Design review of a minibinder against ribosomal protein uS5

The target is uS5, a protein of the small ribosomal subunit, from Bacteroides fragilis. The binding site covers a group of its strands and the neighbouring helices and loops. A 74-residue minibinder meets this surface with an N-terminal loop and two helices.

Target sequence: MAGVNNRVKITNDIELKDRLVAINRVTKVTKGGRTFSFSAIVVVGNEEGIIGWGLGKAGEVTAAIAKGVESAKKNLTRVPVLKGTVPHEQSAKFGGAEVFIKPASHGTGVVAGGAMRAVLESVGVTDVLAKSKGSSNPHNLVKATIMALGEMRDARMIAQNRGISVEKVFRG

Starting binder: PKYYFDLQSKENQDIILDHNRDFNRLEARMNELRARPEASSSRGERRRLKRQEEEPEEAADRLMADLQRKLFGL

The two are predicted to dock like this:
Amino acid sequence: MAGVNNRVKITNDIELKDRLVAINRVTKVTKGGRTFSFSAIVVVGNEEGIIGWGLGKAGEVTAAIAKGVESAKKNLTRVPVLKGTVPHEQSAKFGGAEVFIKPASHGTGVVAGGAMRAVLESVGVTDVLAKSKGSSNPHNLVKATIMALGEMRDARMIAQNRGISVEKVFRG
Amino acid sequence: PKYYFDLQSKENQDIILDHNRDFNRLEARMNELRARPEASSSRGERRRLKRQEEEPEEAADRLMADLQRKLFGL
Repeated sequence: MAGVNNRVKITNDIELKDRLVAINRVTKVTKGGRTFSFSAIVVVGNEEGIIGWGLGKAGEVTAAIAKGVESAKKNLTRVPVLKGTVPHEQSAKFGGAEVFIKPASHGTGVVAGGAMRAVLESVGVTDVLAKSKGSSNPHNLVKATIMALGEMRDARMIAQNRGISVEKVFRG
Repeated sequence: PKYYFDLQSKENQDIILDHNRDFNRLEARMNELRARPEASSSRGERRRLKRQEEEPEEAADRLMADLQRKLFGL
């Protein structure tokens, strides 16, 4: 369950980009007329700190993608992105994947591979160092990356949750 | 290589739709062959497919590989 303060509901003023991260065939031919099944991993983001992911399964590629998009839009969270990077180092595990995310200075670029890069770019990160260990499964990598981002805290989130100024968060 | 495929542009959506059509066509062909195992016209069509050495599972794998290439690059 995402953190209570991180959940976001979609509104008409949130402009999201839908991105397909993976599409796979997941079942063999069966009797009864439908012979293929597909799964799609979709990431949606506004490039301004809002991120979501979804899994869609269907007998057609288009339907699997559409289900993934709808699932992702119901699974939005806000995560801290500060001046194109993240506020601090963070790691997280999901399934067999472990991810590590570290802030980087302006001009570094997104140093990440695979599904981690899709998440980081979709959320609006432009400078970051990211690595993974273990599973290279996009499903696990997307979840682990979003988990790590969701566990990060910046001063504005702390101030808002506690009803104090951002300056007071920095001072203690 | 691409790490993700943008779903917002019409050009990219057409790539997905074209491949969806190709998979649907393959599925329809497999279902037709299964429903008419002994018809002479279906038998001729099945023999032609076997002579081409592309079974339905292999055709599905080829279509999937082509989709992966178009979406994410090689």

None of these binders was made or tested, and all structures and binding effects are predictions. Each round applies its edits to the current lead, initially the starting binder. Residues belong to the binder unless marked as the target's.

1. L7N/E27Q/R34Y. Loop residue L7 makes a backbone hydrogen bond with target D18 and rests against target D18, R19, L20 and I65. In helix 1, E27 contacts target T35 and F36, and R34 grazes target G33 and T35. The variant is predicted to bind much more weakly and is dropped. No reliable pose emerges. Putting a polar side chain in leucine's hydrophobic seat is a plausible cause, though not isolated here.

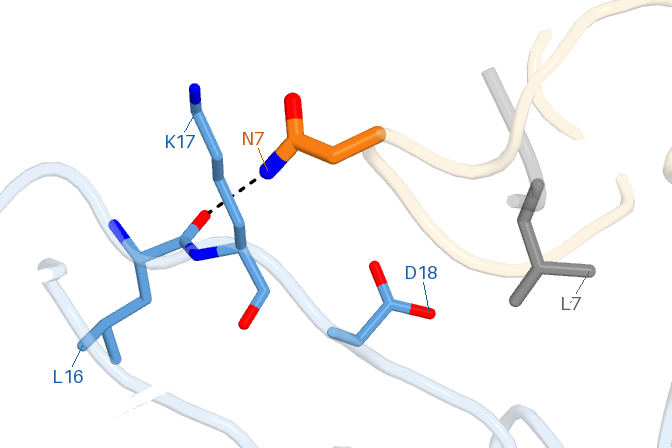
L7N near target L16, K17 and D18, with the old binder overlaid on the new pose (old side chain gray, new orange, target residues blue). Dashes in these pictures mark polar contacts in a single prediction; the text follows the consensus of the predictions, so the two can differ.

2. Q8K/S9E/R34F. In the loop, Q8 hydrogen-bonds to target L16 and D18 and touches target K17, while S9 has no lasting contact. R34 lies at the interface's edge. The predicted effect is strongly negative, and the lead stands. The binder cannot be placed with confidence, so contacts do not explain the loss.

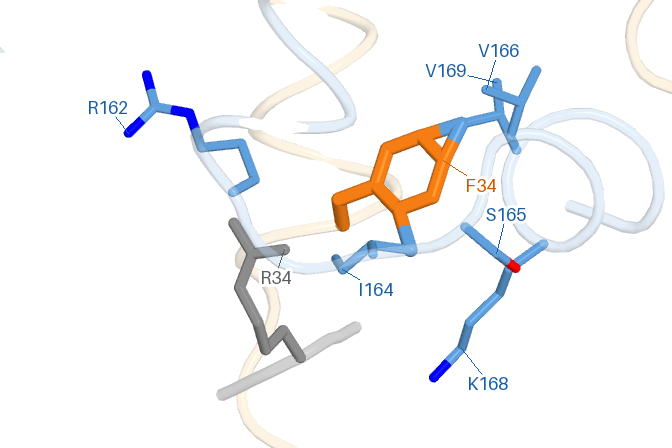
R34F with target R162, I164, S165, V166, K168 and V169, the old binder overlaid on the new pose.

3. Y3G/N31Q/Q68F. Loop residue Y3 lies against target G113, G114 and R117, N31 in helix 1 brushes target R34 and T35, and Q68 in helix 2 hydrogen-bonds to the backbone of target I23. The set is predicted to diminish binding greatly and is discarded. The pose is uncertain. Glycine may loosen the loop, or phenylalanine may be too bulky beside the strand.

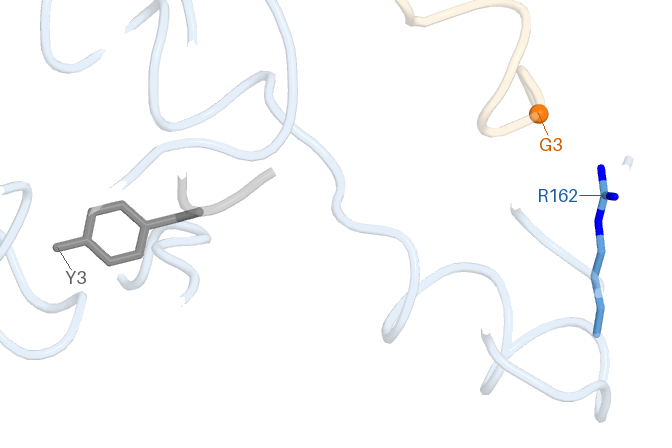
Y3G with target R162, the old binder overlaid on the new pose.

4. Y4S/A28R/D66E. Loop residue Y4 contacts target R19 and A118 and hydrogen-bonds to target E121. The helical residues A28 and D66 have no steady partner. Predicted binding is about unchanged, and the edits are not kept. S4 still reaches target R19 and A118 but loses target E121, suggesting that this hydrogen bond is dispensable.

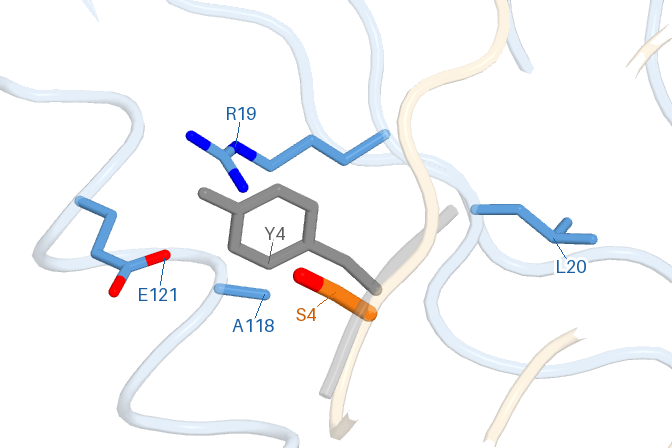
Y4S with target R19, L20, A118 and E121.

5. Y4R/L17S/R34Q. Y4 sits among target R19, A118 and E121. In helix 1, L17 skims target T62, and R34 skims target G33 and T35. Predicted binding is far weaker, so the lead is retained. There is no dependable pose to inspect, but repulsion between R4 and target R19 is one possibility.

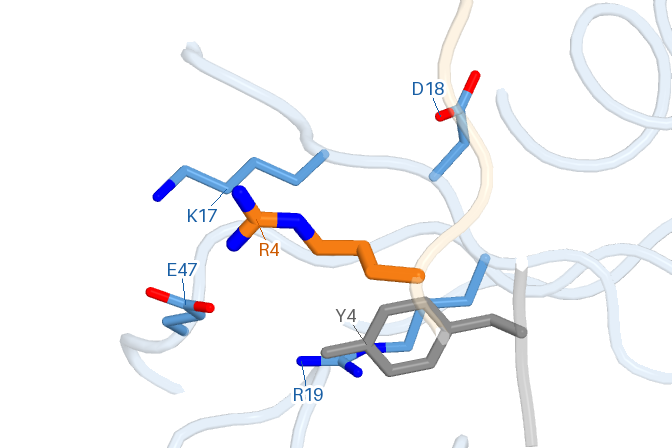
Y4R with target K17, D18, R19 and E47, the old binder overlaid on the new pose.

6. F5V/E27Q/E53I. Loop residue F5 pairs its backbone with that of target L20, E27 rests on target T35 and F36, and E53 in helix 2 has no steady contact. The combination is predicted to boost binding and becomes the current lead. V5 keeps the backbone bond, Q27 touches its neighbours only lightly, and I53 stays off the target. L7 gains target V42 and Q8 gains a bond to the backbone of target D18, while N20 and N24 lose hydrogen bonds. Valine's preference for extended backbones may help the loop follow the strand, but no single edit can be credited.

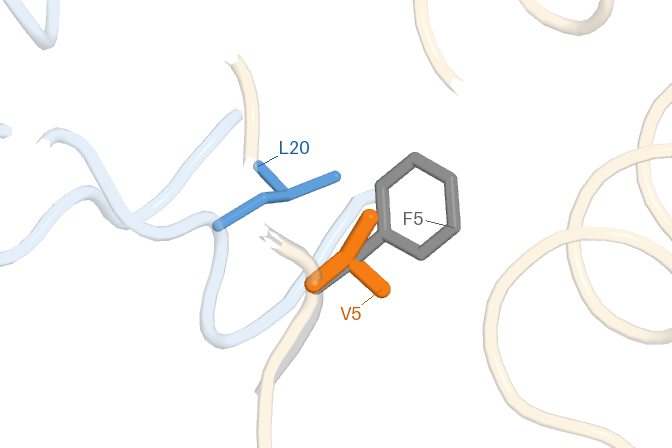
F5V beside target L20.

7. L7W/H19I/R34Y. L7 nestles among target D18, R19, L20, V42 and I65. In the current lead, H19 in helix 1 touches target V61, and R34 bonds to the backbone of target G32 and R34. The predicted effect is negative, and the variant is set aside. W7 reaches target V69 but gives up target R19, L20, V42 and the backbone bond to target D18. Q8 loses bonds too, I19 loses contact, and Y34 holds only target R34. The large indole may push the loop off the strand.

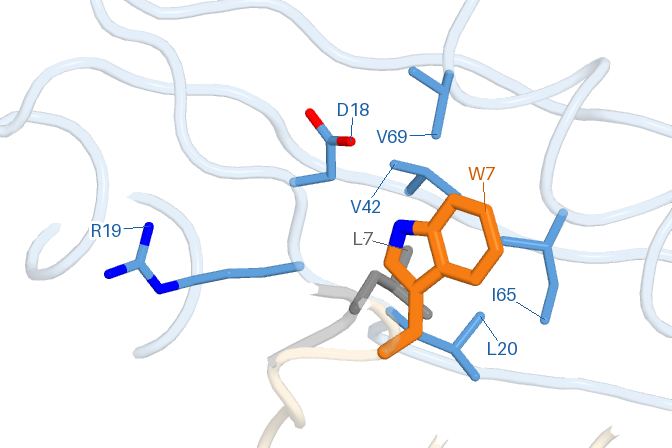
L7W with target D18, R19, L20, V42, I65 and V69.

8. Y3A/Q8K/I16V. Y3 touches target G114 and R117, Q8 bonds to the backbone of target L16 and D18, and I16 in helix 1 meets target I65. The predicted effect is neutral, leaving the lead in place. A3 retains target G114, K8 keeps only the bond to target L16, and V16 contacts target T62 and I65. The ring at position 3 appears unnecessary.

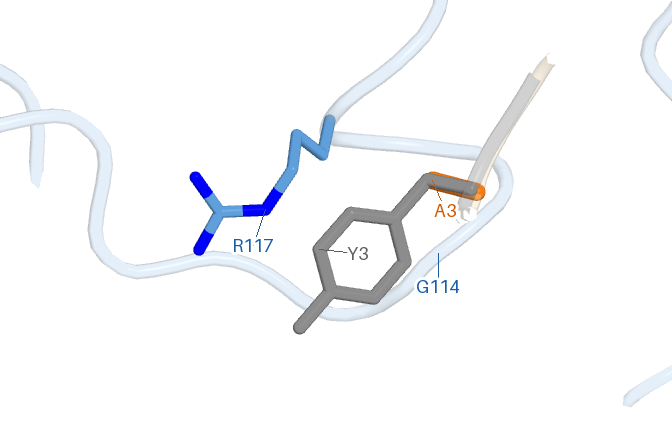
Y3A with target G114 and R117.

9. Y3P/R34F/Q68I. Y3 lies on target G114 and R117, R34 engages target G32 through R34, and Q68 bonds to target I23. Predicted binding holds about level, and nothing is carried forward. P3 preserves both contacts, F34 leans on target G33, and I68 only grazes target I23. New contacts elsewhere, including a bond from N24 to target E60, may offset the lost hydrogen bonds.

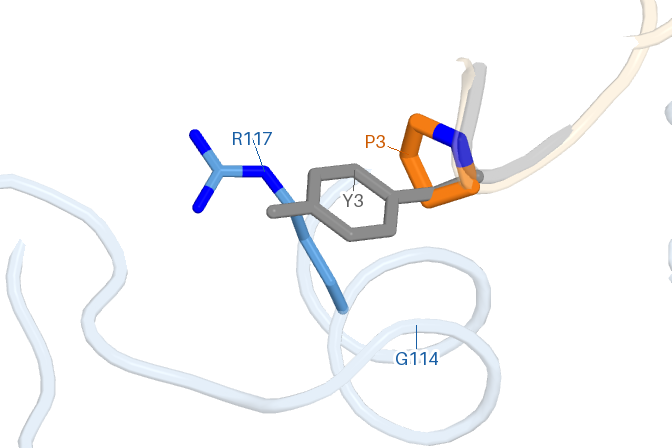
Y3P with target G114 and R117.

10. I16V/R34F/Q68K. I16 contacts target I65, R34 bonds to the backbone of target G32 and R34, and Q68 to that of target I23. This variant is predicted to bind slightly more tightly and becomes the current lead. V16 adds target T62, F34 lies against target G33 and R34, and K68 runs along target I23 and hydrogen-bonds to target N24. N20 regains its bonds to the backbone of target V61 and T62. Lysine's long aliphatic stem and polar tip may suit this strand, although its contribution is not isolated.

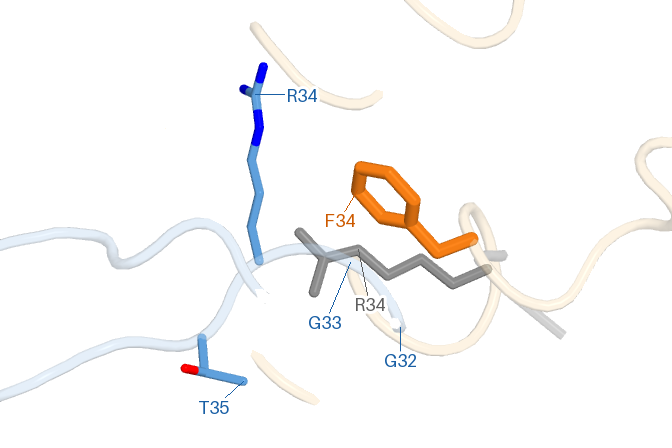
R34F with target G32, G33, R34 and T35.

11. Y4S/Q8N/F34N. Y4 contacts target R19, A118 and E121, Q8 spans target L16 through D18, and F34 covers target G33 and R34. Little change in binding is predicted, and the lead stays. S4 hydrogen-bonds to target R19, N8 to the backbone of target D18, and N34 to that of target R34. New polar contacts perhaps compensate for lost packing.

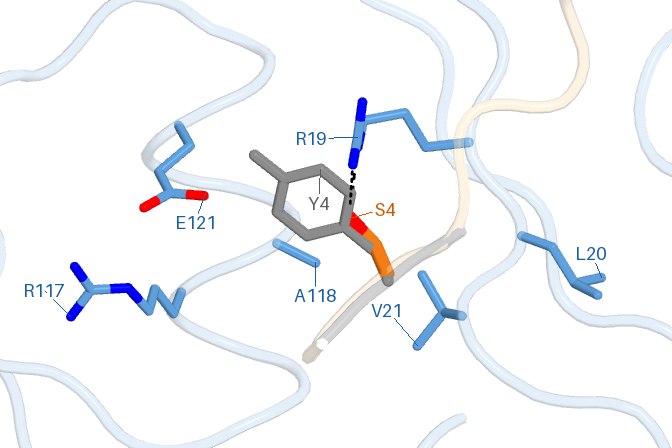
Y4S with target R19, L20, V21, R117, A118 and E121.

12. Q8Y/Q27H/A60E. Q8 bonds to the backbone of target L16 and D18, and Q27 now does so with target R34 and F36. A60 in helix 2 sits against target R25 and F36. The edits are predicted to diminish binding and are dropped. Y8 touches only target K17 and H27 loses steady contact, while binder E60 forms a salt bridge with target R25. Losing the glutamines' bonds, along with N20's bonds to the target backbone, probably outweighs that bridge.

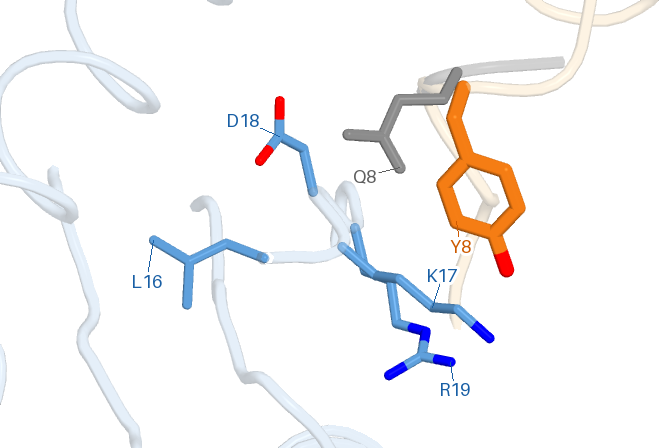
Q8Y with target L16, K17, D18 and R19.

13. Y4S/N20S/N24D. Y4 occupies its site by target R19, A118 and E121. In helix 1, N20 bonds to the backbone of target V61 and T62, and N24 bonds to target E60. Predicted binding is much the same, and the lead is unchanged. S4 again bonds to target R19, S20 makes only glancing contact, and D24 puts a negative charge near target E60. The contacts do not explain why this costs so little.

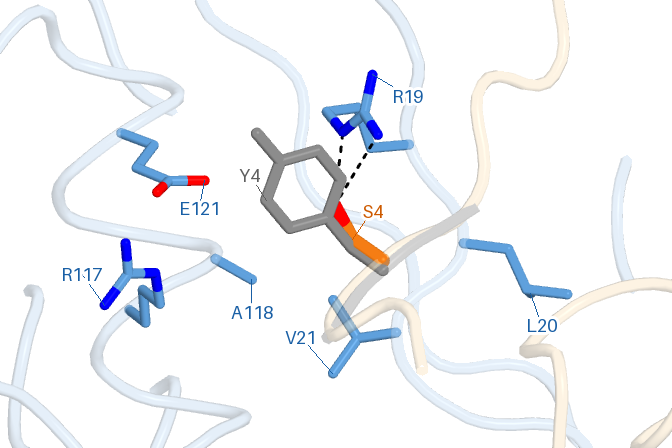
Y4S among target R19, L20, V21, R117, A118 and E121.

14. Y3A/Q8K/S42D. Y3 meets target G114 and R117, Q8 engages target L16 through D18, and S42, in the loop between the helices, has no steady partner. No appreciable effect is predicted, so the set is not adopted. A3 keeps both contacts, K8 bonds only to target L16, and D42 remains free. Position 8 seems able to spare its contacts with target D18.

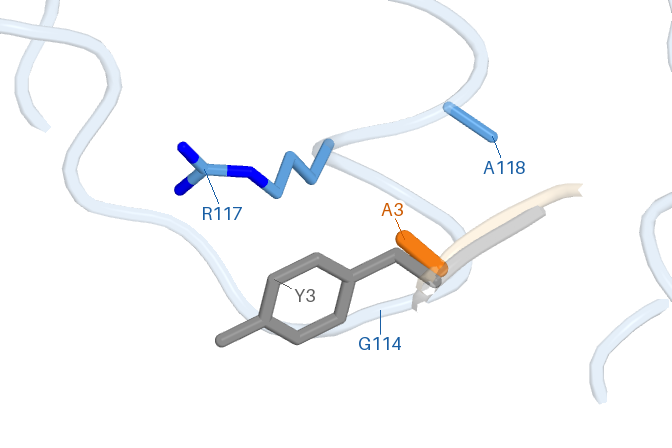
Y3A with target G114, R117 and A118.

15. Y3A/P37L/E38N. Y3 rests on target G114 and R117, while P37 and E38, at the end of helix 1, make no lasting contact. The variant is predicted to bind more tightly and becomes the current lead. A3 keeps its contacts, L37 has none, and N38 hydrogen-bonds to the backbone of target G32. In helix 2, E54 and E57 gain salt bridges with target R34. Since Y3A also appears in two neutral sets, the other edits are the likelier cause, perhaps by reshaping the helix end.

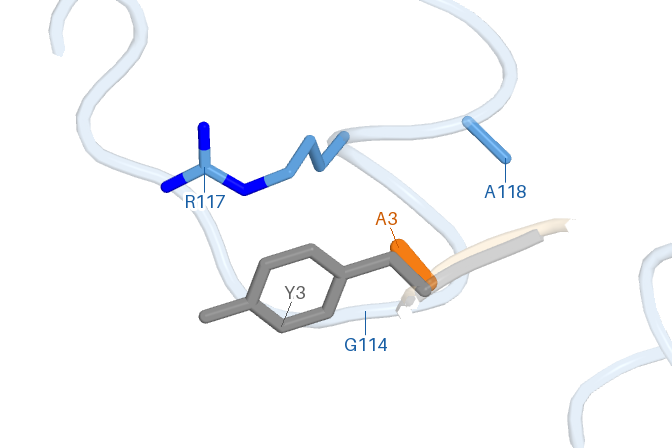
Y3A beside target G114, R117 and A118.

The round 15 design ranks best overall and is predicted to bind far more tightly than the start. It carries Y3A/F5V/I16V/E27Q/R34F/P37L/E38N/E53I/Q68K, from rounds 6, 10 and 15.

Final binder: PKAYVDLQSKENQDIVLDHNRDFNRLQARMNELFARLNASSSRGERRRLKRQIEEPEEAADRLMADLKRKLFGL

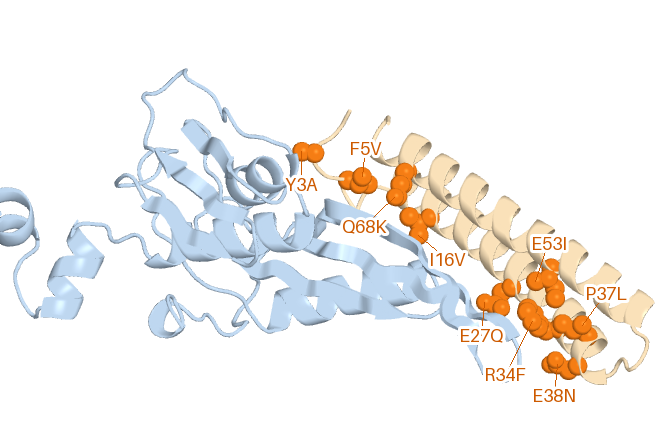
The final complex, with the target pale blue, the binder pale orange and side chains that differ from the start as orange spheres.

The predictions favor a loop that pairs its backbone with target L20 and D18 through positions 5 and 7, with leucine at 7 fitting against target L20, V42 and I65. Along the helices, F23, L26, M30, A60 and M64 cover the region around target F36 and F38, and F72 meets target L20 and V21. Acidic E54, E57 and D61 complement target R25 and R34. Of these helical positions only 60 is varied, so their roles rest on modelled contacts.

Around this core, the favored design uses amide side chains at 8, 20, 27 and 38 to bond with the target backbone, valine at 16 against target I65, and lysine at 68 beside target I23 and N24. There is latitude at 3 (alanine or proline), 4 (serine), 8 (lysine or asparagine), 20 (serine) and 34 (arginine, phenylalanine or asparagine).

The predictions argue against asparagine or tryptophan at 7, and against trading bonds to the target backbone for a salt bridge. Glycine at 3, arginine at 4, glutamate at 9, serine at 17 and phenylalanine at 68 also deserve caution, though each appears only alongside other edits.